The starting design is a 68-residue minibinder whose three helices are modelled against ThiQ, the thiamine import ATP-binding protein from Pseudomonadota.

Target sequence: MNKSLILKDVCILRDGKPLIEVDHIIQAGDTLTVMGPSGVGKSTLLAFITGTLSSAFTGMGQILLDGENITQRPSHARHIGILFQDDLLFPHMSVGANLAFGMPTGGTKSERRAKIEAGLRDVGLDDFADRDPATLSGGQKARVALMRMLLSNPRALLLDEAFSRLDAEMRAQVRDLVFRTAKERELPVLMVTHDAEDAKAAGGEVIELENLSQT

Starting design: DPDRNPSEEERKLLTKYLKEYYPTFYILLQRQGGPEFPKGITIEEFIELAINHLRDQGLISDVLKRLR

Computed backbone of the complex, before any changes:
Amino acid sequence: MNKSLILKDVCILRDGKPLIEVDHIIQAGDTLTVMGPSGVGKSTLLAFITGTLSSAFTGMGQILLDGENITQRPSHARHIGILFQDDLLFPHMSVGANLAFGMPTGGTKSERRAKIEAGLRDVGLDDFADRDPATLSGGQKARVALMRMLLSNPRALLLDEAFSRLDAEMRAQVRDLVFRTAKERELPVLMVTHDAEDAKAAGGEVIELENLSQT
Amino acid sequence: DPDRNPSEEERKLLTKYLKEYYPTFYILLQRQGGPEFPKGITIEEFIELAINHLRDQGLISDVLKRLR
Repeated sequence: MNKSLILKDVCILRDGKPLIEVDHIIQAGDTLTVMGPSGVGKSTLLAFITGTLSSAFTGMGQILLDGENITQRPSHARHIGILFQDDLLFPHMSVGANLAFGMPTGGTKSERRAKIEAGLRDVGLDDFADRDPATLSGGQKARVALMRMLLSNPRALLLDEAFSRLDAEMRAQVRDLVFRTAKERELPVLMVTHDAEDAKAAGGEVIELENLSQT
Repeated sequence: DPDRNPSEEERKLLTKYLKEYYPTFYILLQRQGGPEFPKGITIEEFIELAINHLRDQGLISDVLKRLR
């Protein structure tokens, strides 16, 4: 089975009214960008895919990851990585400890340290393992969050306004790193954003969501 | 050894930290390969689950050092 993330007849409802309807195949290394106004339900789509949709919503359709139907799997068993608008780094953990938090359990301290150090080199943060996250720039924090997520060995990536708090130069650098990494690791990507430059940088297909429901 | 069995005082420090950063711990454990949560988990149940995760990751000593 080719590596892919498939949204098959996905429909998310609130109070019986459709918010989002999506049907799309995302191939390995490709990005689908979902755009639309704030409040249209972009984050509920990501929550449905991750298995974390609030009971206030009803999710219909199927999510297939590498050909396996994961729609009914609990969130911890879906192996989907997600980056958020906030980097969500823990201030009372070193950079290395933040990475370790996302890793599968097991291995010796030495083996885990070696993986952490290699991961930091891969995102251009050589020798940062013992740094306090408070000393990092926004772009450096985003790179730590990216590597924390990658160390969990995800089979798909979700980007939830992941670049919106970075200045233009850092945003471009972090976007390039994320999309290059997705291609290198053959990961399908779904990105939600309101920024057309994010969509342009990702390439691939773009869908525009409209408000299907009115308040 | 707190990375095997944190003391009662160490658990008290960890509990304070986990409560302060509860939304962050909740999101990351829920969505990045953490243990399965029961639906409707109480904050006390979550704290124990999160302490166990930190222990299983070998992070208790590191966190305590920075909290003290």

Binder helix 1 lies across a largely hydrophobic surface formed by the target's Phe84, Leu88, Phe90, Met93 and Phe101. Helix 2 meets the target around Phe101, while helix 3 rests on the target loop from His92 to Ser94 and the helix that follows it. All structures and effects described here are computed predictions, untested by experiment. Each variant is compared with its parent, the best design up to that point.

Tyr21Ile, in helix 1, is predicted to be neutral. The tyrosine rests on target Pro91, and isoleucine keeps that contact while also reaching Phe90. Elsewhere, binder Asp62 gains a hydrogen bond to target Ser94, but binder Phe25 and Leu54 lose their respective contacts with target Met93 and Phe101. These changes may offset one another, and the parent keeps Tyr21.

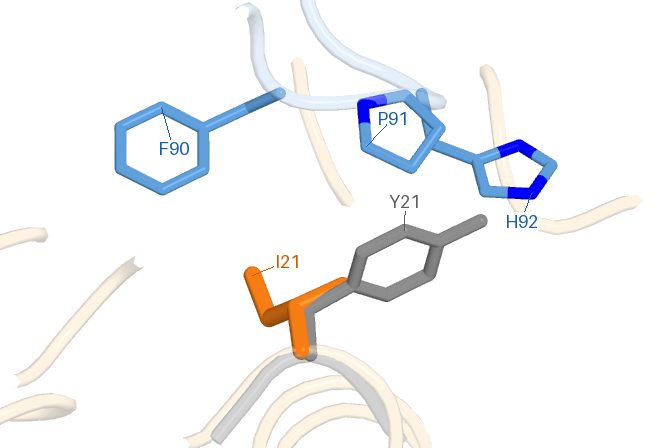
Tyr21Ile beside target Phe90, Pro91 and His92, with the old side chain in gray, the new one in orange and target residues in blue. These views use one predicted model apiece and draw its polar contacts as dashes; only those that persist from model to model count as bonds in the text.

Thr24Leu, one turn along the helix, ranks far worse. Either side chain lies against target Leu88 and Phe90, but binder Leu28 now loses target Leu88, and binder Gln30 no longer packs against target Thr52. In this parent, the larger residue may disturb the seating of the rest of the helix. The substitution is not carried forward.

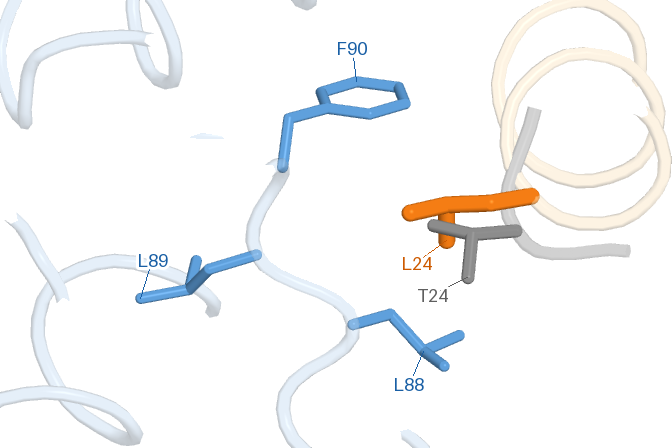
Thr24Leu with target Leu88, Leu89 and Phe90.

With Leu59Ile, in helix 3, predicted affinity rises. Leucine touches target Ala97, Ala100 and Phe101, whereas isoleucine exchanges Ala100 for Met93, and binder Gln57 takes up the Ala100 contact. Binder Tyr17 and Asp62 also gain hydrogen bonds to the backbone of target His92 and Ser94, respectively. Branching closer to the main chain may let the binder settle more snugly against this loop while keeping the site hydrophobic. This variant becomes the parent.

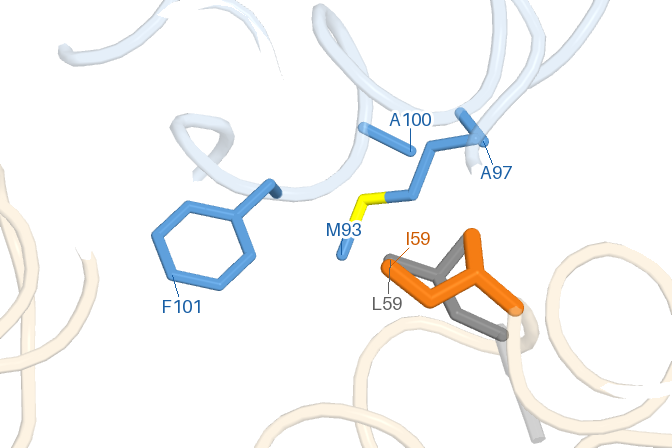
Leu59Ile among target Met93, Ala97, Ala100 and Phe101.

The predicted effect of Arg66Lys, also in helix 3, is negative. Arginine stretches along target His92, Met93 and Ser94 and, in this parent, donates a hydrogen bond to the backbone of target Asp130. Lysine retains only the His92 contact, and binder Tyr17 loses its hydrogen bond. Since the charge is conserved, the reach and broad guanidinium group of arginine probably matter. Arg66 stays.

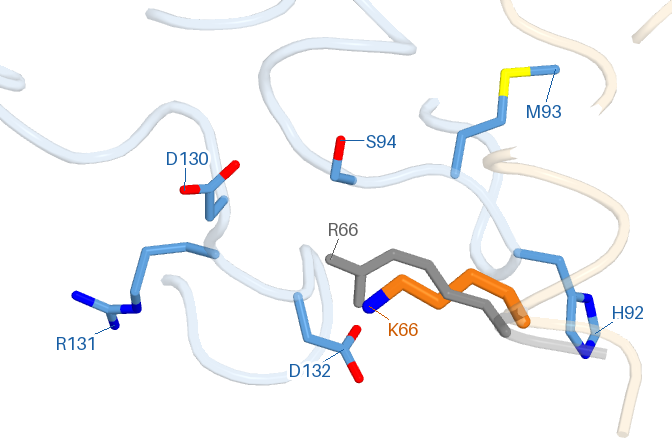
Arg66Lys with target His92 to Ser94 and Asp130 to Asp132.

Gln30Thr, near the end of helix 1, ranks worse and is set aside. Both residues bond to target Ser75 through their own backbone, so the local contacts do not explain the result. The distant hydrogen bond from binder Tyr17 to target His92 disappears, though the connection is unclear.

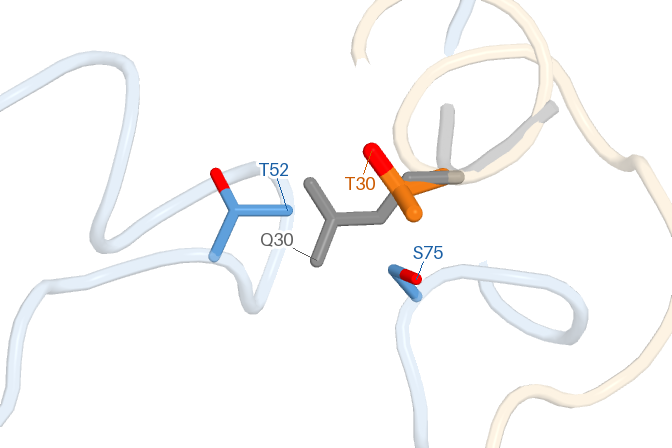
Gln30Thr next to target Thr52 and Ser75.

Arg66Pro is predicted to be strongly deleterious. The variant cannot be placed reliably on the target, so its contacts are unknown. Proline could not reproduce the arginine's reach to target Asp130, and because it lacks a backbone amide hydrogen it may also distort helix 3. The parent is unchanged.

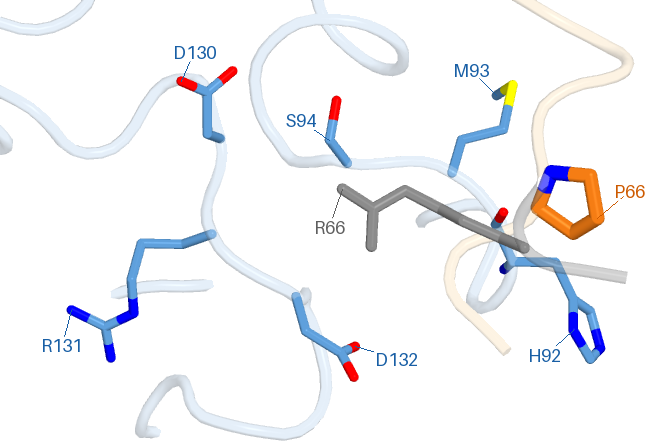
Arg66Pro with target His92, Met93, Ser94 and Asp130 to Asp132.

For Val63Glu, in the same helix, predicted affinity falls sharply. Valine makes a nonpolar contact with target Met93, while the glutamate variant yields no dependable binding arrangement. A likely reason is the cost of stripping water from a carboxylate beside a methionine that offers no compensating charge. Val63 is retained.

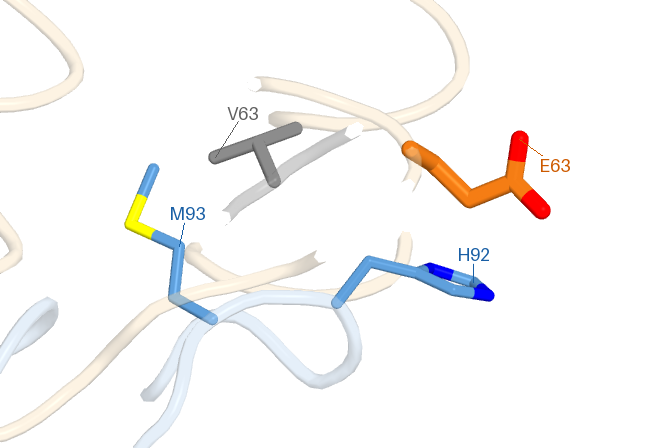
Val63Glu laid onto the parent's pose, near target His92 and Met93.

Leu29Asp, in helix 1, has a negative predicted effect. Leucine leans on the ring of target Phe101, but aspartate makes no lasting contact with the target, and the hydrogen bond from binder Tyr17 is again absent. A short, charged side chain appears ill suited to covering an aromatic surface, and Leu29 stays.

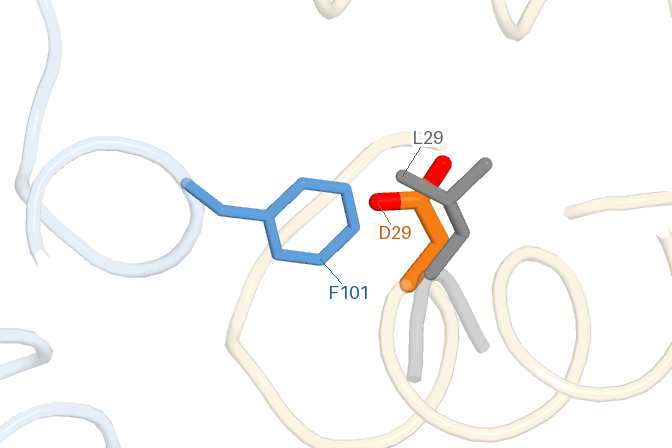
Leu29Asp beside target Phe101.

Leu28Ala, at the adjacent position, ranks far worse. Leucine fits among target Leu88, Phe90, Phe101 and Arg148, of which alanine touches only the phenylalanines. Binder Gln57 gains a contact with target Phe101 and binder Tyr17 loses its bond, but the simplest inference is that truncation leaves a gap in the middle of the interface. The parent keeps Leu28.

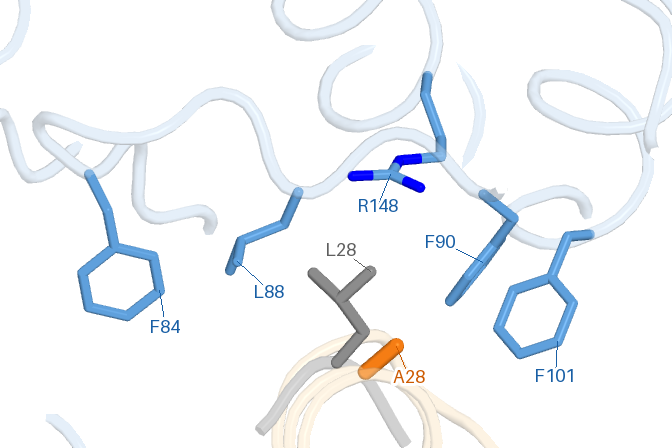
Leu28Ala among target Phe84, Leu88, Phe90, Phe101 and Arg148.

Phe25Glu, also in helix 1, brings a large fall in predicted affinity. The phenylalanine nestles against target Phe90, Met93 and Phe101, whereas glutamate only grazes Phe90. The surrounding contacts rearrange: binder Tyr22, Tyr26 and Leu29 find new ones on the target's aromatic rings, while binder Tyr17, Tyr21 and Thr24 lose interactions with the target loop. The helix may be shifting to keep a charge out of this hydrophobic patch. Phe25 is retained.

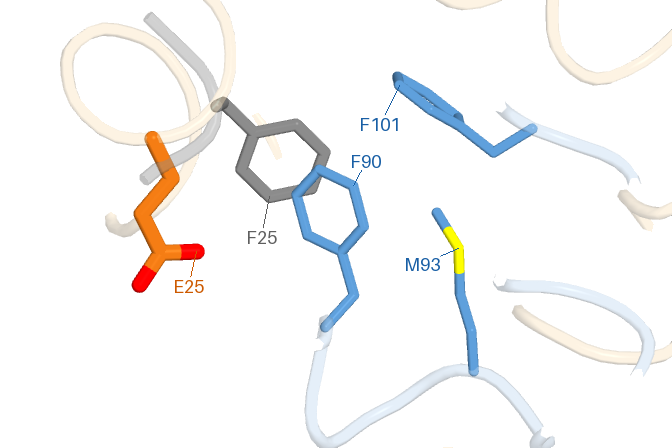
Phe25Glu with target Phe90, Met93 and Phe101.

Arg31Met, at the end of helix 1, ranks about level with the parent. Although arginine contacts target Thr52, Ile82 and Phe84 in the starting design, in this parent it merely brushes Ile82. Methionine packs against all of these and target Thr50, but the backbone bond from binder Gln30 to target Ser75 is lost. The added packing brings no clear net gain, and Arg31 remains.

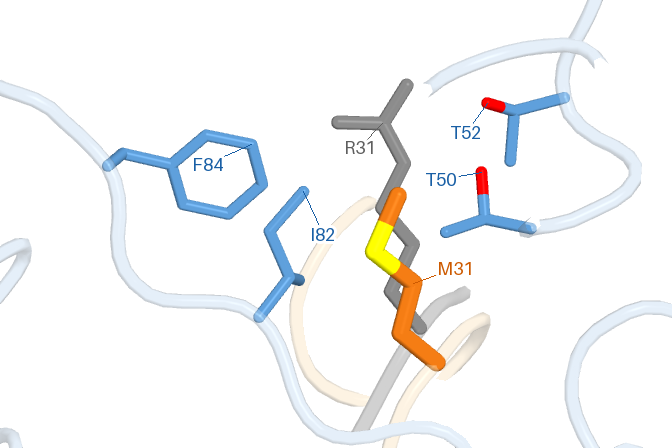
Arg31Met with target Thr50, Thr52, Ile82 and Phe84.

The predicted effect of Asp62Arg, in helix 3, is strongly negative. Aspartate forms hydrogen bonds with target Ser94, including its backbone, and sits against target Ala97. With arginine, no trustworthy model of the complex emerges. Replacing a short hydrogen-bond acceptor with a long, oppositely charged donor probably removes a polar anchor and may crowd the site. Asp62 is kept.

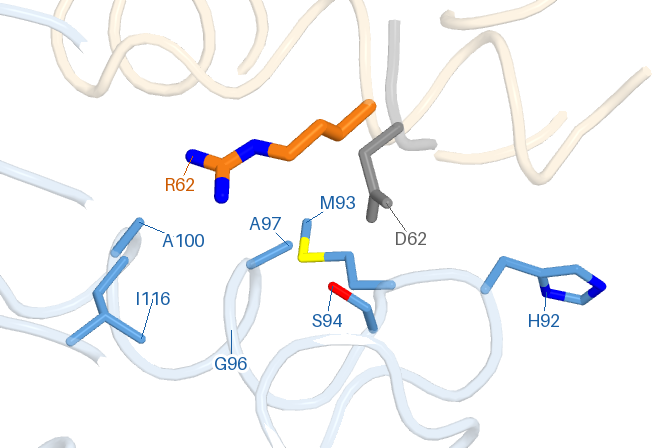
Asp62Arg near target His92 to Ser94, Gly96, Ala97, Ala100 and Ile116.

Gln57Met, in helix 2, is predicted to be deleterious. The glutamine amide bonds to the backbone of target Phe101 and Met103 and to target Arg112. Methionine lies against target Ala100, Phe101 and Thr105 but makes none of those bonds. Nonpolar contact seems a poor exchange where the target presents polar groups, and Gln57 stays.

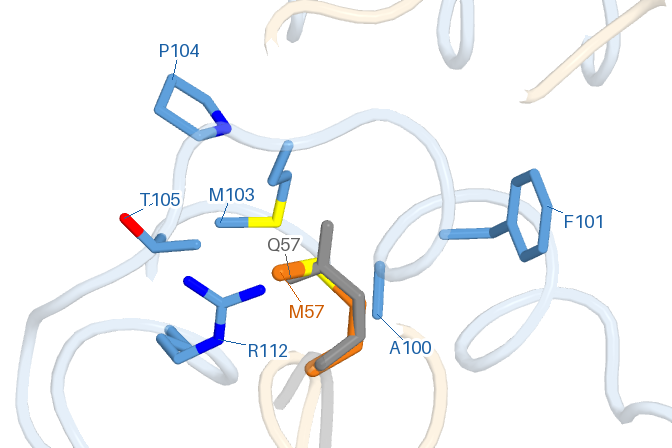
Gln57Met with target Ala100, Phe101, Met103 to Thr105 and Arg112.

Thr24Leu, now made in the parent carrying Ile59, is predicted to be beneficial. Leucine again covers target Leu88 and Phe90, as threonine does, but this time binder Leu28 and Gln30 lose nothing. Binder Tyr17 moves its hydrogen bond from the backbone of target His92 to that of Pro91 and also packs against the proline. The parent in which this substitution ranks far worse differs only at position 59, which suggests that Ile59 seats the binder in a way that accommodates Leu24, although variability in the predictions may contribute. The Thr24Leu/Leu59Ile design becomes the parent.

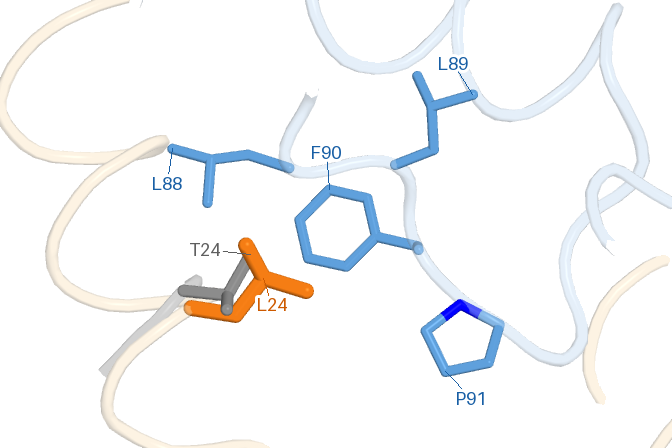
Thr24Leu beside target Leu88, Leu89, Phe90 and Pro91.

Leu18Ile, in helix 1, ranks better. Neither residue is in consistent contact with the target, so the interface offers no direct explanation; an effect on the binder's own packing is possible. Ile18 joins Leu24 and Ile59 in the parent.

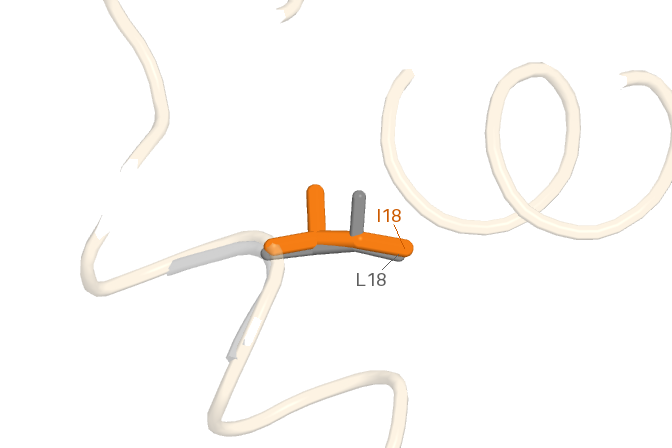
Leu18Ile, with no target residue close enough to be drawn.

Leu28Met leaves predicted affinity essentially unchanged. Methionine reaches the same target residues as leucine: Leu88, Phe90, Phe101 and Arg148. Taken with the alanine variant, this suggests that the site needs sufficient nonpolar bulk but tolerates some variation in shape. Leu28 is retained.

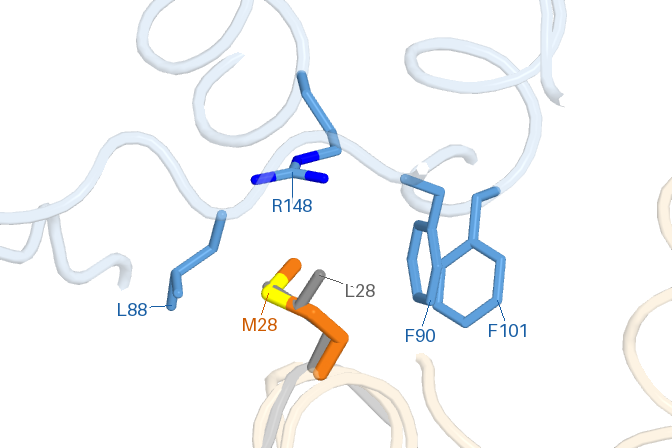
Leu28Met among target Leu88, Phe90, Phe101 and Arg148.

With Asp62Leu, predicted affinity falls. Leucine keeps neither the hydrogen bonds to target Ser94 nor the contact with Ala97, and binder Gln57 loses a bond that it makes in this parent to the backbone of target Ala100. Neither the leucine nor the arginine side chain can accept hydrogen bonds, which supports an anchoring role for the carboxylate. Asp62 stays.

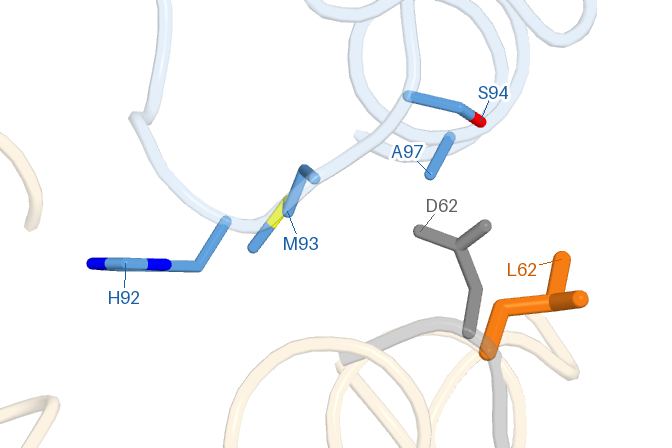
Asp62Leu with target His92, Met93, Ser94 and Ala97.

The best design of the series is Leu18Ile/Thr24Leu/Leu59Ile. It ranks far better than the starting design, and its interface is predicted with confidence.

Final sequence: DPDRNPSEEERKLLTKYIKEYYPLFYILLQRQGGPEFPKGITIEEFIELAINHLRDQGIISDVLKRLR

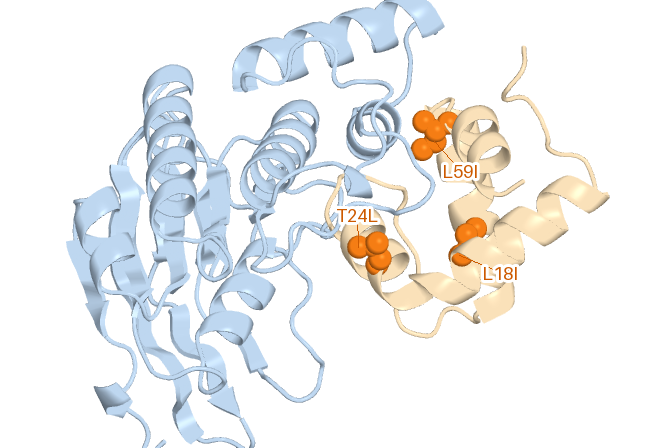
The whole final complex, with the target in pale blue, the binder in pale orange and the side chains that differ from the start as orange spheres.

Against this target, the predictions favor a binder that covers the target's Leu88, Phe90, Met93 and Phe101 with well-fitted hydrophobic side chains. In helix 1, that means phenylalanine at position 25, leucine or methionine at 28, and leucine at 29. In helix 3, it means valine at 63 and isoleucine in preference to leucine at 59. Leucine at 24 is favored only in the background containing Ile59, and isoleucine at 18 helps without steadily touching the target.

Around this core, the predictions favor polar binder residues that engage the target's backbone: Gln57 near target Phe101 and Met103, Asp62 at target Ser94, and Arg66 running along the target's His92 loop to Asp130. Binder positions 21 and 31 tolerate the nonpolar replacements tried, while position 30 prefers glutamine to threonine. The changes to avoid are acidic residues facing the hydrophobic patch, a small side chain at 28, proline at 66, and substitutions that give up the hydrogen bonds at 57, 62 or 66, even when they preserve the charge.